# Fitting a minibinder to a TIGR03086 family protein

A surface that mixes hydrocarbon with polar groups poses a chemical problem: a binder must cover the oily parts without stranding groups that need water or a hydrogen bond. This site, on a TIGR03086 family protein from Actinomycetota, placed leucine, isoleucine and alanine alongside lysine, histidine and asparagine.

Target sequence: MFWYPFLVTSFTDPLHILDLAQTRAALAIASLDGEQLDLPTPCDAWSVRDVINKLIASTLLFASFGRREQGDPRLDLIHPKEMLGNDPLGAYSAAATSCRDAWRVPGALDGMATSTIGEAKAHSVLNARIFDTTILSWDITVATSLPCLVDAEQGTYVLRVAKALVPAVRSHNKERYKEPVAIKEDASILEQLIAVTGRDPQWKPKPT

Starting 73-residue minibinder: GVELDEEEEALLQFLSVMYGVDPNDPNKRRLVKEVEKDDRNGINDGDDDLSTPDDRFKAFLRRFLKFLKFGIL

Modelled complex:
């Protein structure tokens, strides 16, 4: 009896949110020109190229986790290797399709999945993928002066994930996530999300 | 129950989301506090005596803290 009202008020389909996140990341990549790949981003020491390489590598790795595989050990998420070739959108789209298909197999969200930290709840492993994709797509768009397409639906979902995950990581790896940036009381959901990661929601590329 | 500081509460919240750990379980709160205290004091290589559920949970926590320090999330 109570399941229907509970589903309406507290249940969001993570596979839908993954589709939003991956589509919007793909649109950001599709909108780039080759000269923009070398622009700096809010990630210290990473160019737009580095962010996209990390995005592809992590997407492939988490596709493997959806299949309960350990993943390719050559995928390096700390020092991303060249994965773009001459078709960055094609490379990302192939990875994104692989990830979507892996997590849409019946039962993929049940129980425990493989992850970078051993086994963890499958839906939470997927939520970590959604969070990473969302944040990296913002890094790309802000670095290239493109509008970020993250809306209130995606942003509200991912903000909840970020608030659950980021504080513990920051406490043990302050280089990974800096202290939250102060924001206005009327800040948008996207600004709140970006600030939680220690990024400046007002970050802009330096003038040339 | 056991009072935790902000870092210990953050770890419990992470564990609740990622692993379904009950953040109000007094035993889990105590074990988190013990492992975080050891970690702050540089005591990371406790014996891997996996004979009890508490020991298994503490071993898991130590491995997990290494991931947070050196991982990619």

All structures and changes in binding described here were computed, not measured. Each mutant was built on, and compared with, the best design up to that point, called the parent sequence. Substitutions always refer to the binder.

## Y19T

Y19T was predicted to reduce affinity relative to the parent sequence and was not kept. In the binder's first helix, Y19 had rested against target A120, whereas the mutant could not be placed reliably. Threonine may have been too short to replace the ring.

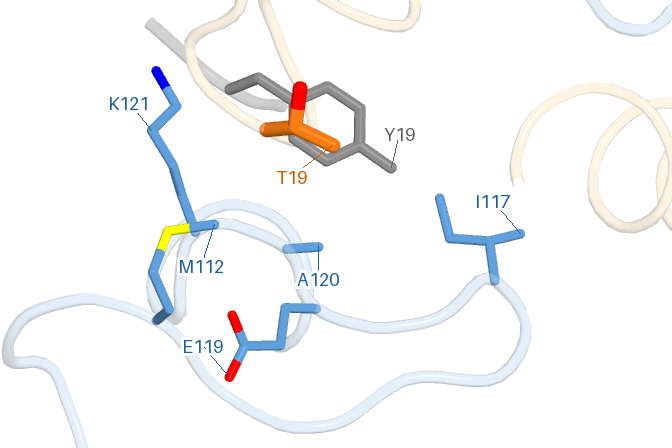
Y19T near target I117, E119 and A120, with the old side chain gray, the new one orange and target residues blue. These views use one predicted model apiece and draw its polar contacts as dashes; some don't hold up in repeat predictions, and the text doesn't count them.

## V17W and E36P

With V17W and E36P, the predicted interface was far worse, and both were discarded. Binder V17 had contacted target A164 and made a backbone hydrogen bond to S124, while binder E36, in the second helix, had hydrogen-bonded to target H172. No dependable model emerged. Tryptophan's bulk or proline's disruption of a helix could have been responsible.

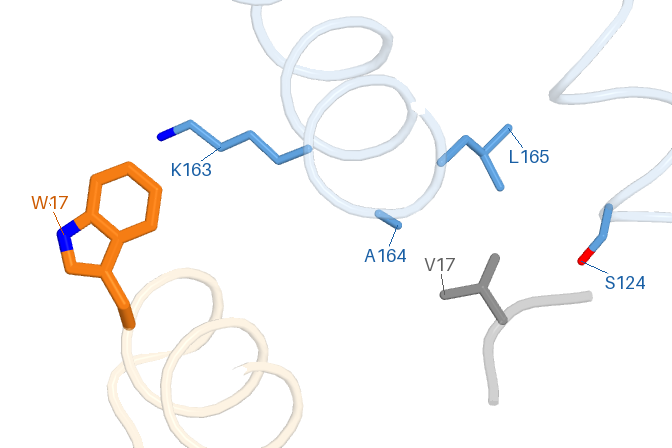
V17W laid onto the parent's pose, near target S124, A164 and L165.

## K69R

The K69R mutant was modelled to engage the target about as strongly as the parent sequence, which stayed in place. In the binder's third helix, lysine had leaned on target H172; arginine instead made a backbone hydrogen bond to N173. The two long, positive side chains appeared interchangeable.

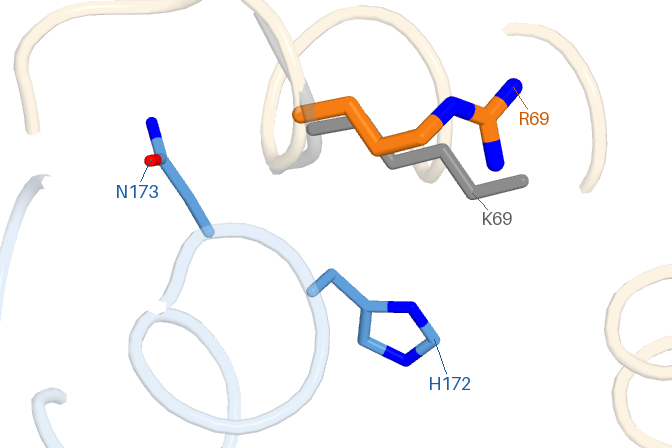
K69R beside target H172 and N173.

## M18Y and F70L

With M18Y and F70L, the computed complex seemed more loosely bound, and neither was kept. Binder M18 had fitted against target S124 and L165 while sharing a backbone hydrogen bond with K121; binder F70 had only grazed target I78 and N173. The mutant's placement was uncertain. A rigid ring may have fitted less well than flexible methionine, though the two effects were not separated.

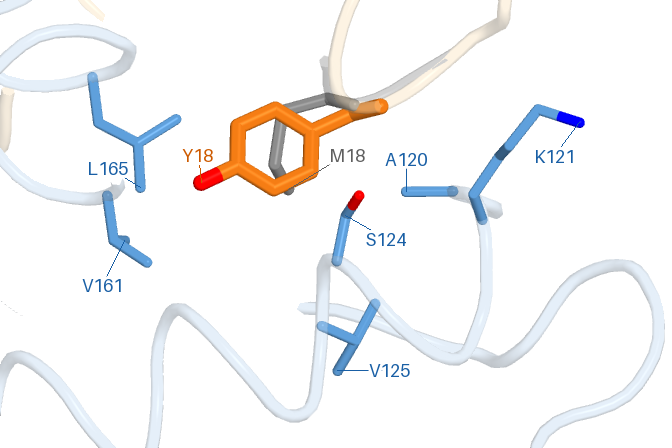
M18Y laid onto the parent's pose, near target K121, S124 and L165.

## L68Y and I72D

L68Y with I72D was predicted to reduce affinity sharply, so the pair was dropped. Binder L68 had nestled against target A168, V169 and H172, and binder I72, in the terminal loop, against target L77 and I78. No convincing arrangement was found for the mutant. Both substitutions brought polar groups to largely nonpolar contacts, a plausible cost.

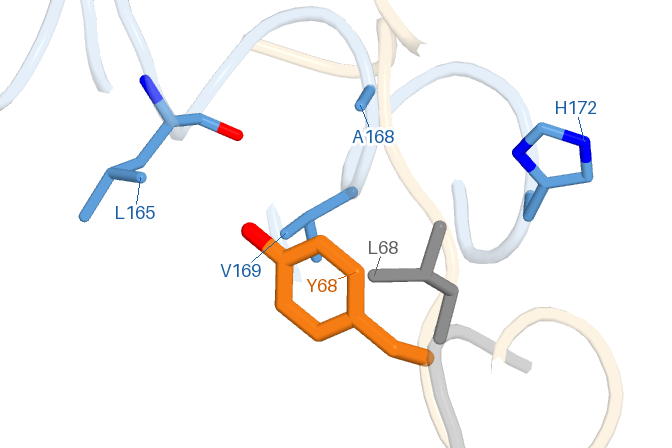
L68Y laid onto the parent's pose, near target A168, V169 and H172.

## Y19F and L65I

The predicted interface with Y19F and L65I was better, and this mutant became the parent sequence. Binder F19 kept tyrosine's contact with target A120 and added I117 and E119. Binder I65 met target H172 as leucine had, and binder M18 gained a contact with target V125. Losing the hydroxyl may have let the ring settle closer, but neither substitution was tested alone.

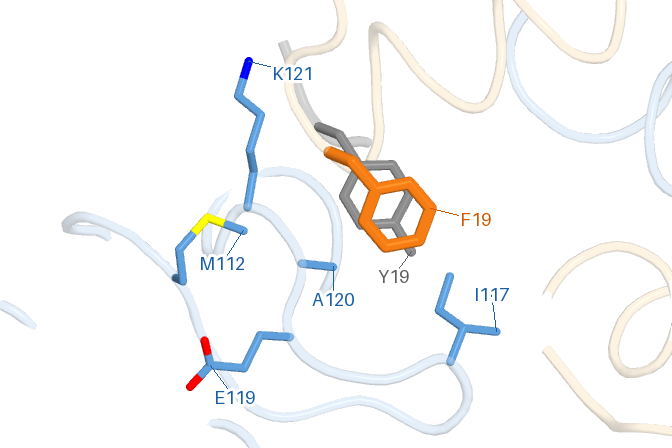
Y19F beside target I117, E119 and A120.

## F70E

The F70E mutant was predicted to engage the target more strongly and was carried forward. In the binder's third helix, F70 had only brushed target I78, and glutamate was similarly marginal beside I78 and N173. Binder L73 gained a contact with target I117. A charge may suit this peripheral position better than an oily ring, although its own contacts explained little.

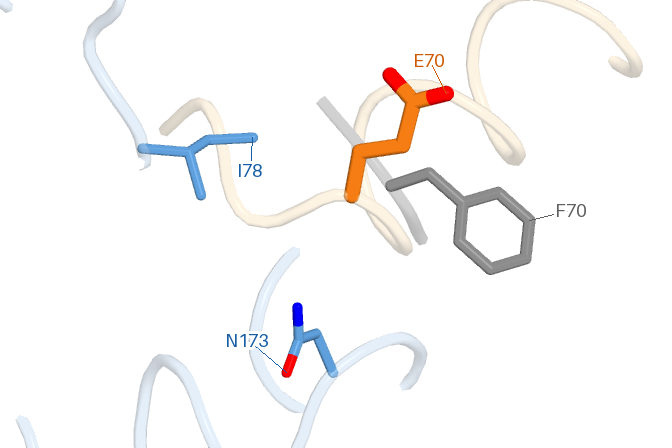
F70E near target I78 and N173.

## I65S

With I65S, the modelled complex seemed far more loosely bound, so isoleucine stayed. It had pressed against target H172, which serine scarcely reached. Binder L11 picked up a contact with that histidine, but binder I72 and L73 lost target I78 and I117, respectively. A small polar side chain probably gave this region too little support.

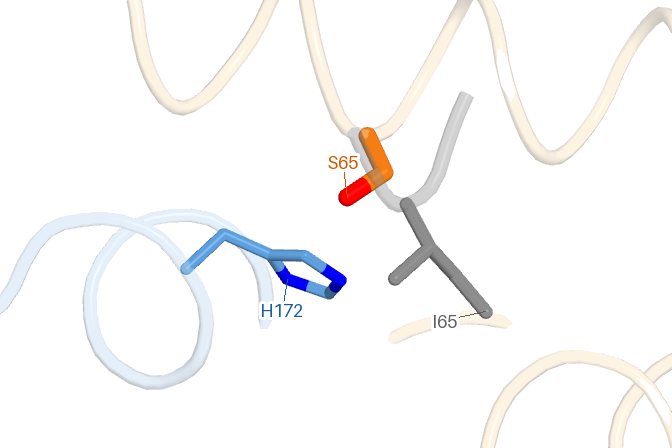
I65S beside target H172.

## E36I

E36I was predicted to reduce affinity greatly and was rejected. Binder E36 had hydrogen-bonded to target H172, whereas isoleucine made no consistent target contact. A carboxylate can accept a hydrogen bond from histidine and a hydrocarbon cannot, which suggested that this polar pairing mattered. The earlier proline would also have removed it.

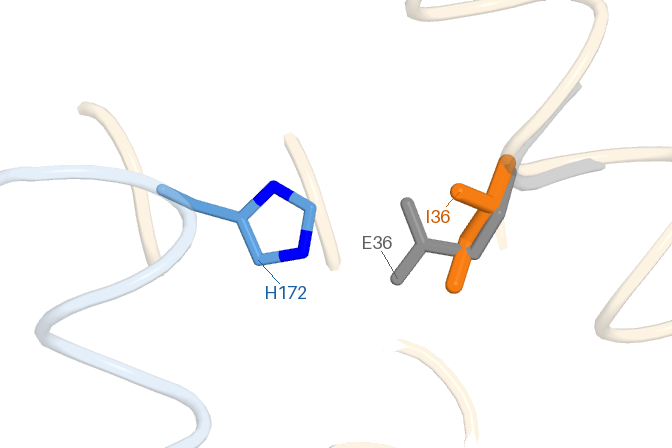
E36I near target H172.

## F64V

For F64V, the computed interface was better, and valine entered the parent sequence. In the binder's third helix, F64 had lain against target I117, while valine had no stable target contact. Elsewhere, binder V17 gained contact with target A164, and binder L73 traded target I117 for L165. Removing the ring may have given other residues room to seat themselves, outweighing the lost contact.

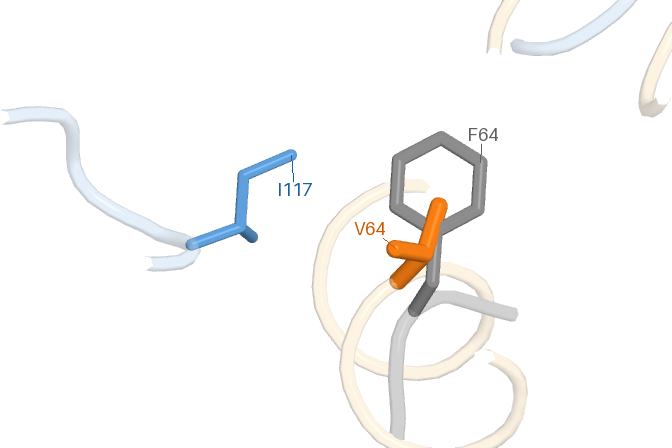
F64V near target I117.

## I65T and K69E

The mutant with I65T and K69E was expected to engage the target far less strongly and was set aside. Both positions still touched target H172, and the backbone hydrogen bond from binder position 69 to target N173 survived. Binder M18 and I72 gained target I117 and T116, respectively, while binder L73 lost target L165. These shifts did not readily explain so large a drop; reduced hydrophobicity or charge reversal could have contributed.

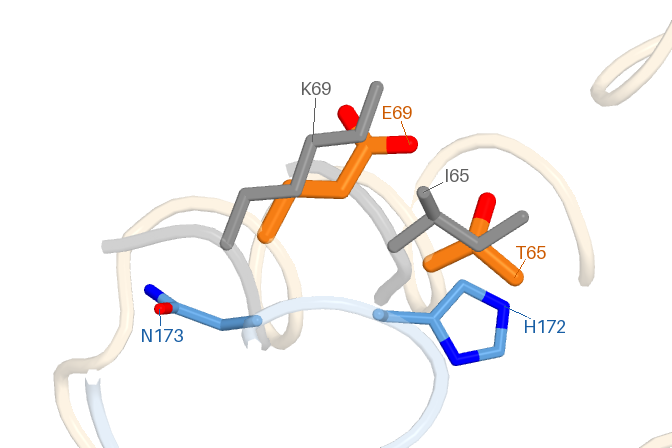
K69E and I65T beside target H172 and N173.

## L11F

With L11F, the predicted complex seemed looser, and leucine was retained. In the binder's first helix, L11 had skimmed target A168. The mutant docked differently, with phenylalanine lightly touching target S115 and T116. The larger ring may have been hard to accommodate in the original orientation.

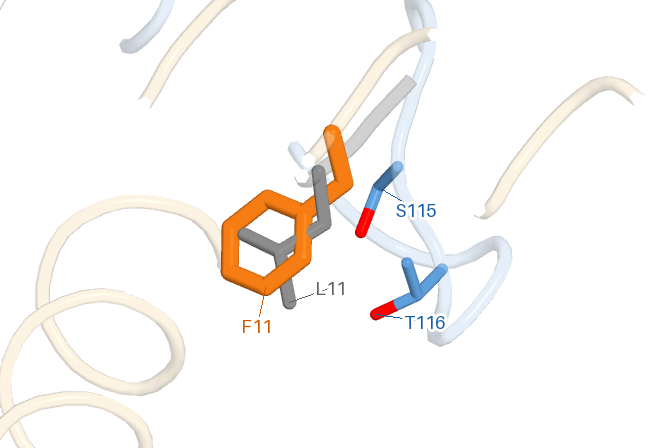
L11F near target S115 and T116, with the old binder laid onto the new pose.

## M18Y and G20W

M18Y with G20W was predicted to weaken binding severely and was not adopted. Binder M18 had engaged target K121, S124 and L165, and binder G20, in a loop, had just reached target K121. The mutant had no trustworthy placement. Tyrosine again accompanied a loss but was never isolated, and tryptophan might have strained a loop suited to glycine.

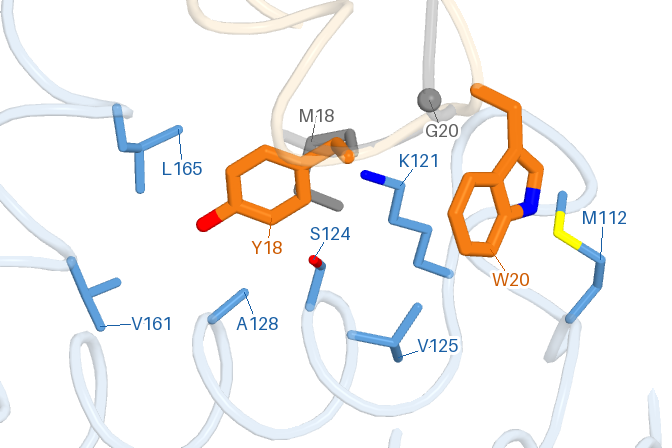
M18Y and G20W near target K121, S124, V125 and L165.

## F14R

The predicted interface for F14R was far worse, leaving the parent sequence unchanged. From the binder's first helix, F14 had spanned target I117, L165 and A168, while the arginine mutant could not be positioned with confidence. Those nonpolar side chains probably offered nothing to repay the cost of stripping water from a charge.

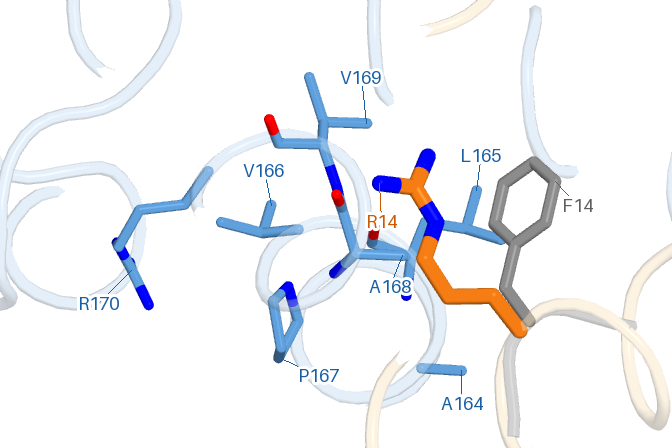
F14R laid onto the parent's pose, near target L165, A168 and V169.

## I65S and L73E

The mutant with I65S and L73E was modelled to engage the target far more weakly and was discarded. The binder shifted, and its position 65 lost target H172. Binder L73 had contacted target L165 and V169, with backbone hydrogen bonds to R176 and Y177; glutamate merely grazed target K121 and R160. Charge may have dislodged the tail, but I65S alone had already been very costly.

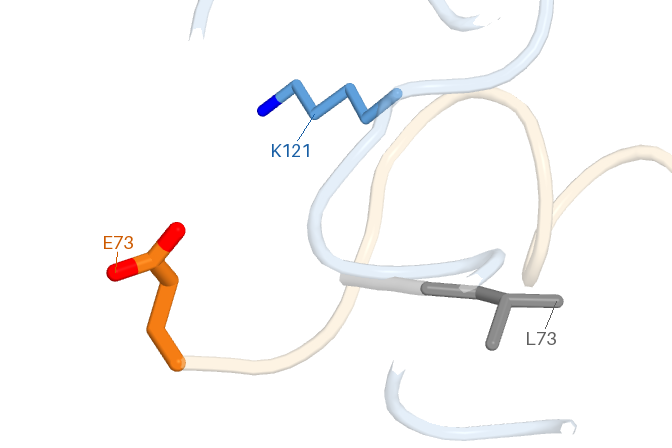
L73E near target K121, with the old binder laid onto the new pose.

## S16E and G20D

With S16E and G20D, the computed complex seemed much more loosely bound, and neither was retained. Binder position 16 remained at the fringe of target K121, while binder D20 turned glycine's faint contact with that lysine into close packing and a salt bridge. The contacts therefore did not explain the loss. Giving up glycine's backbone freedom, or placing two acids close together, may have outweighed the ion pair.

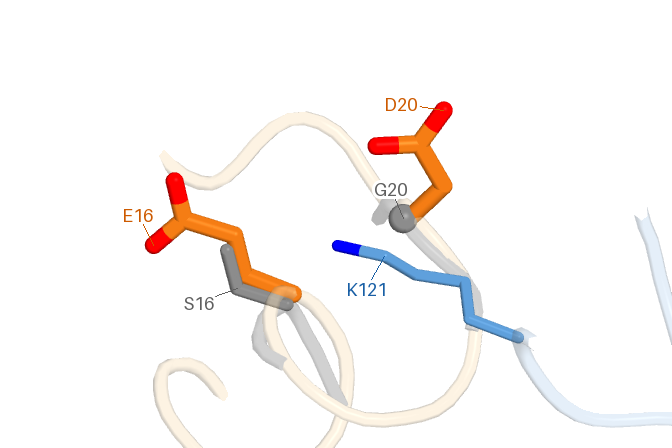
G20D and S16E beside target K121.

## L68E

L68E was predicted to reduce affinity steeply, so leucine remained. Binder L68 had sat against target A168, V169 and H172, and the mutant yielded no reliable complex. Together with the earlier tyrosine-containing pair, this suggested that the spot preferred an uncharged, aliphatic side chain.

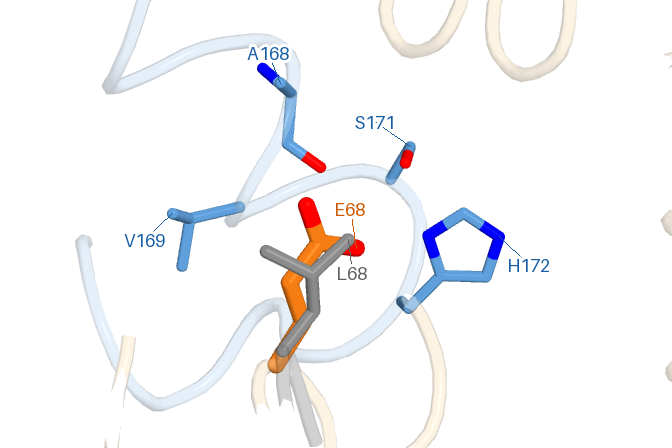
L68E laid onto the parent's pose, near target A168, V169 and H172.

## The highest-ranked design

The best design carried Y19F, F64V, L65I and F70E, and its predicted binding was far better than that of the start.

Final sequence: GVELDEEEEALLQFLSVMFGVDPNDPNKRRLVKEVEKDDRNGINDGDDDLSTPDDRFKAFLRRVIKFLKEGIL

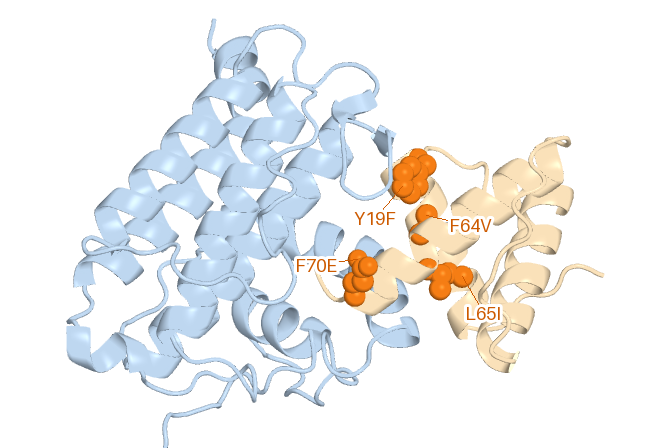
The whole final complex, with the target pale blue, the binder pale orange and side chains that differ from the start as orange spheres.

## What this target wants from a binder

The predictions favored nonpolar coverage of target I117, L165, A168 and V169. The binder's first helix supplied aromatic rings at F14 and F19 and a flexible methionine at M18. Its third helix and tail added F67 and the aliphatic L68, I72 and L73, although the evidence for M18, I72 and L73 came from paired substitutions, and F67 was never varied.

Target H172 appeared to want both a hydrogen-bond acceptor, binder E36, and hydrocarbon neighbors, binder I65 and L68. Backbone hydrogen bonds also tied binder V17 and M18 to target S124 and K121, and the binder's tail to target K54, R176 and Y177. Around this core, the models favored a compact valine at binder position 64 and glutamate at 70, and accepted lysine or arginine at 69.

The predictions argued against charge at binder positions 14 and 68, small polar residues at 19 and 65, and loss of the acceptor at 36. They also disfavored an aromatic ring at 11 and, less conclusively, replacing glycine at 20, even when that added a salt bridge.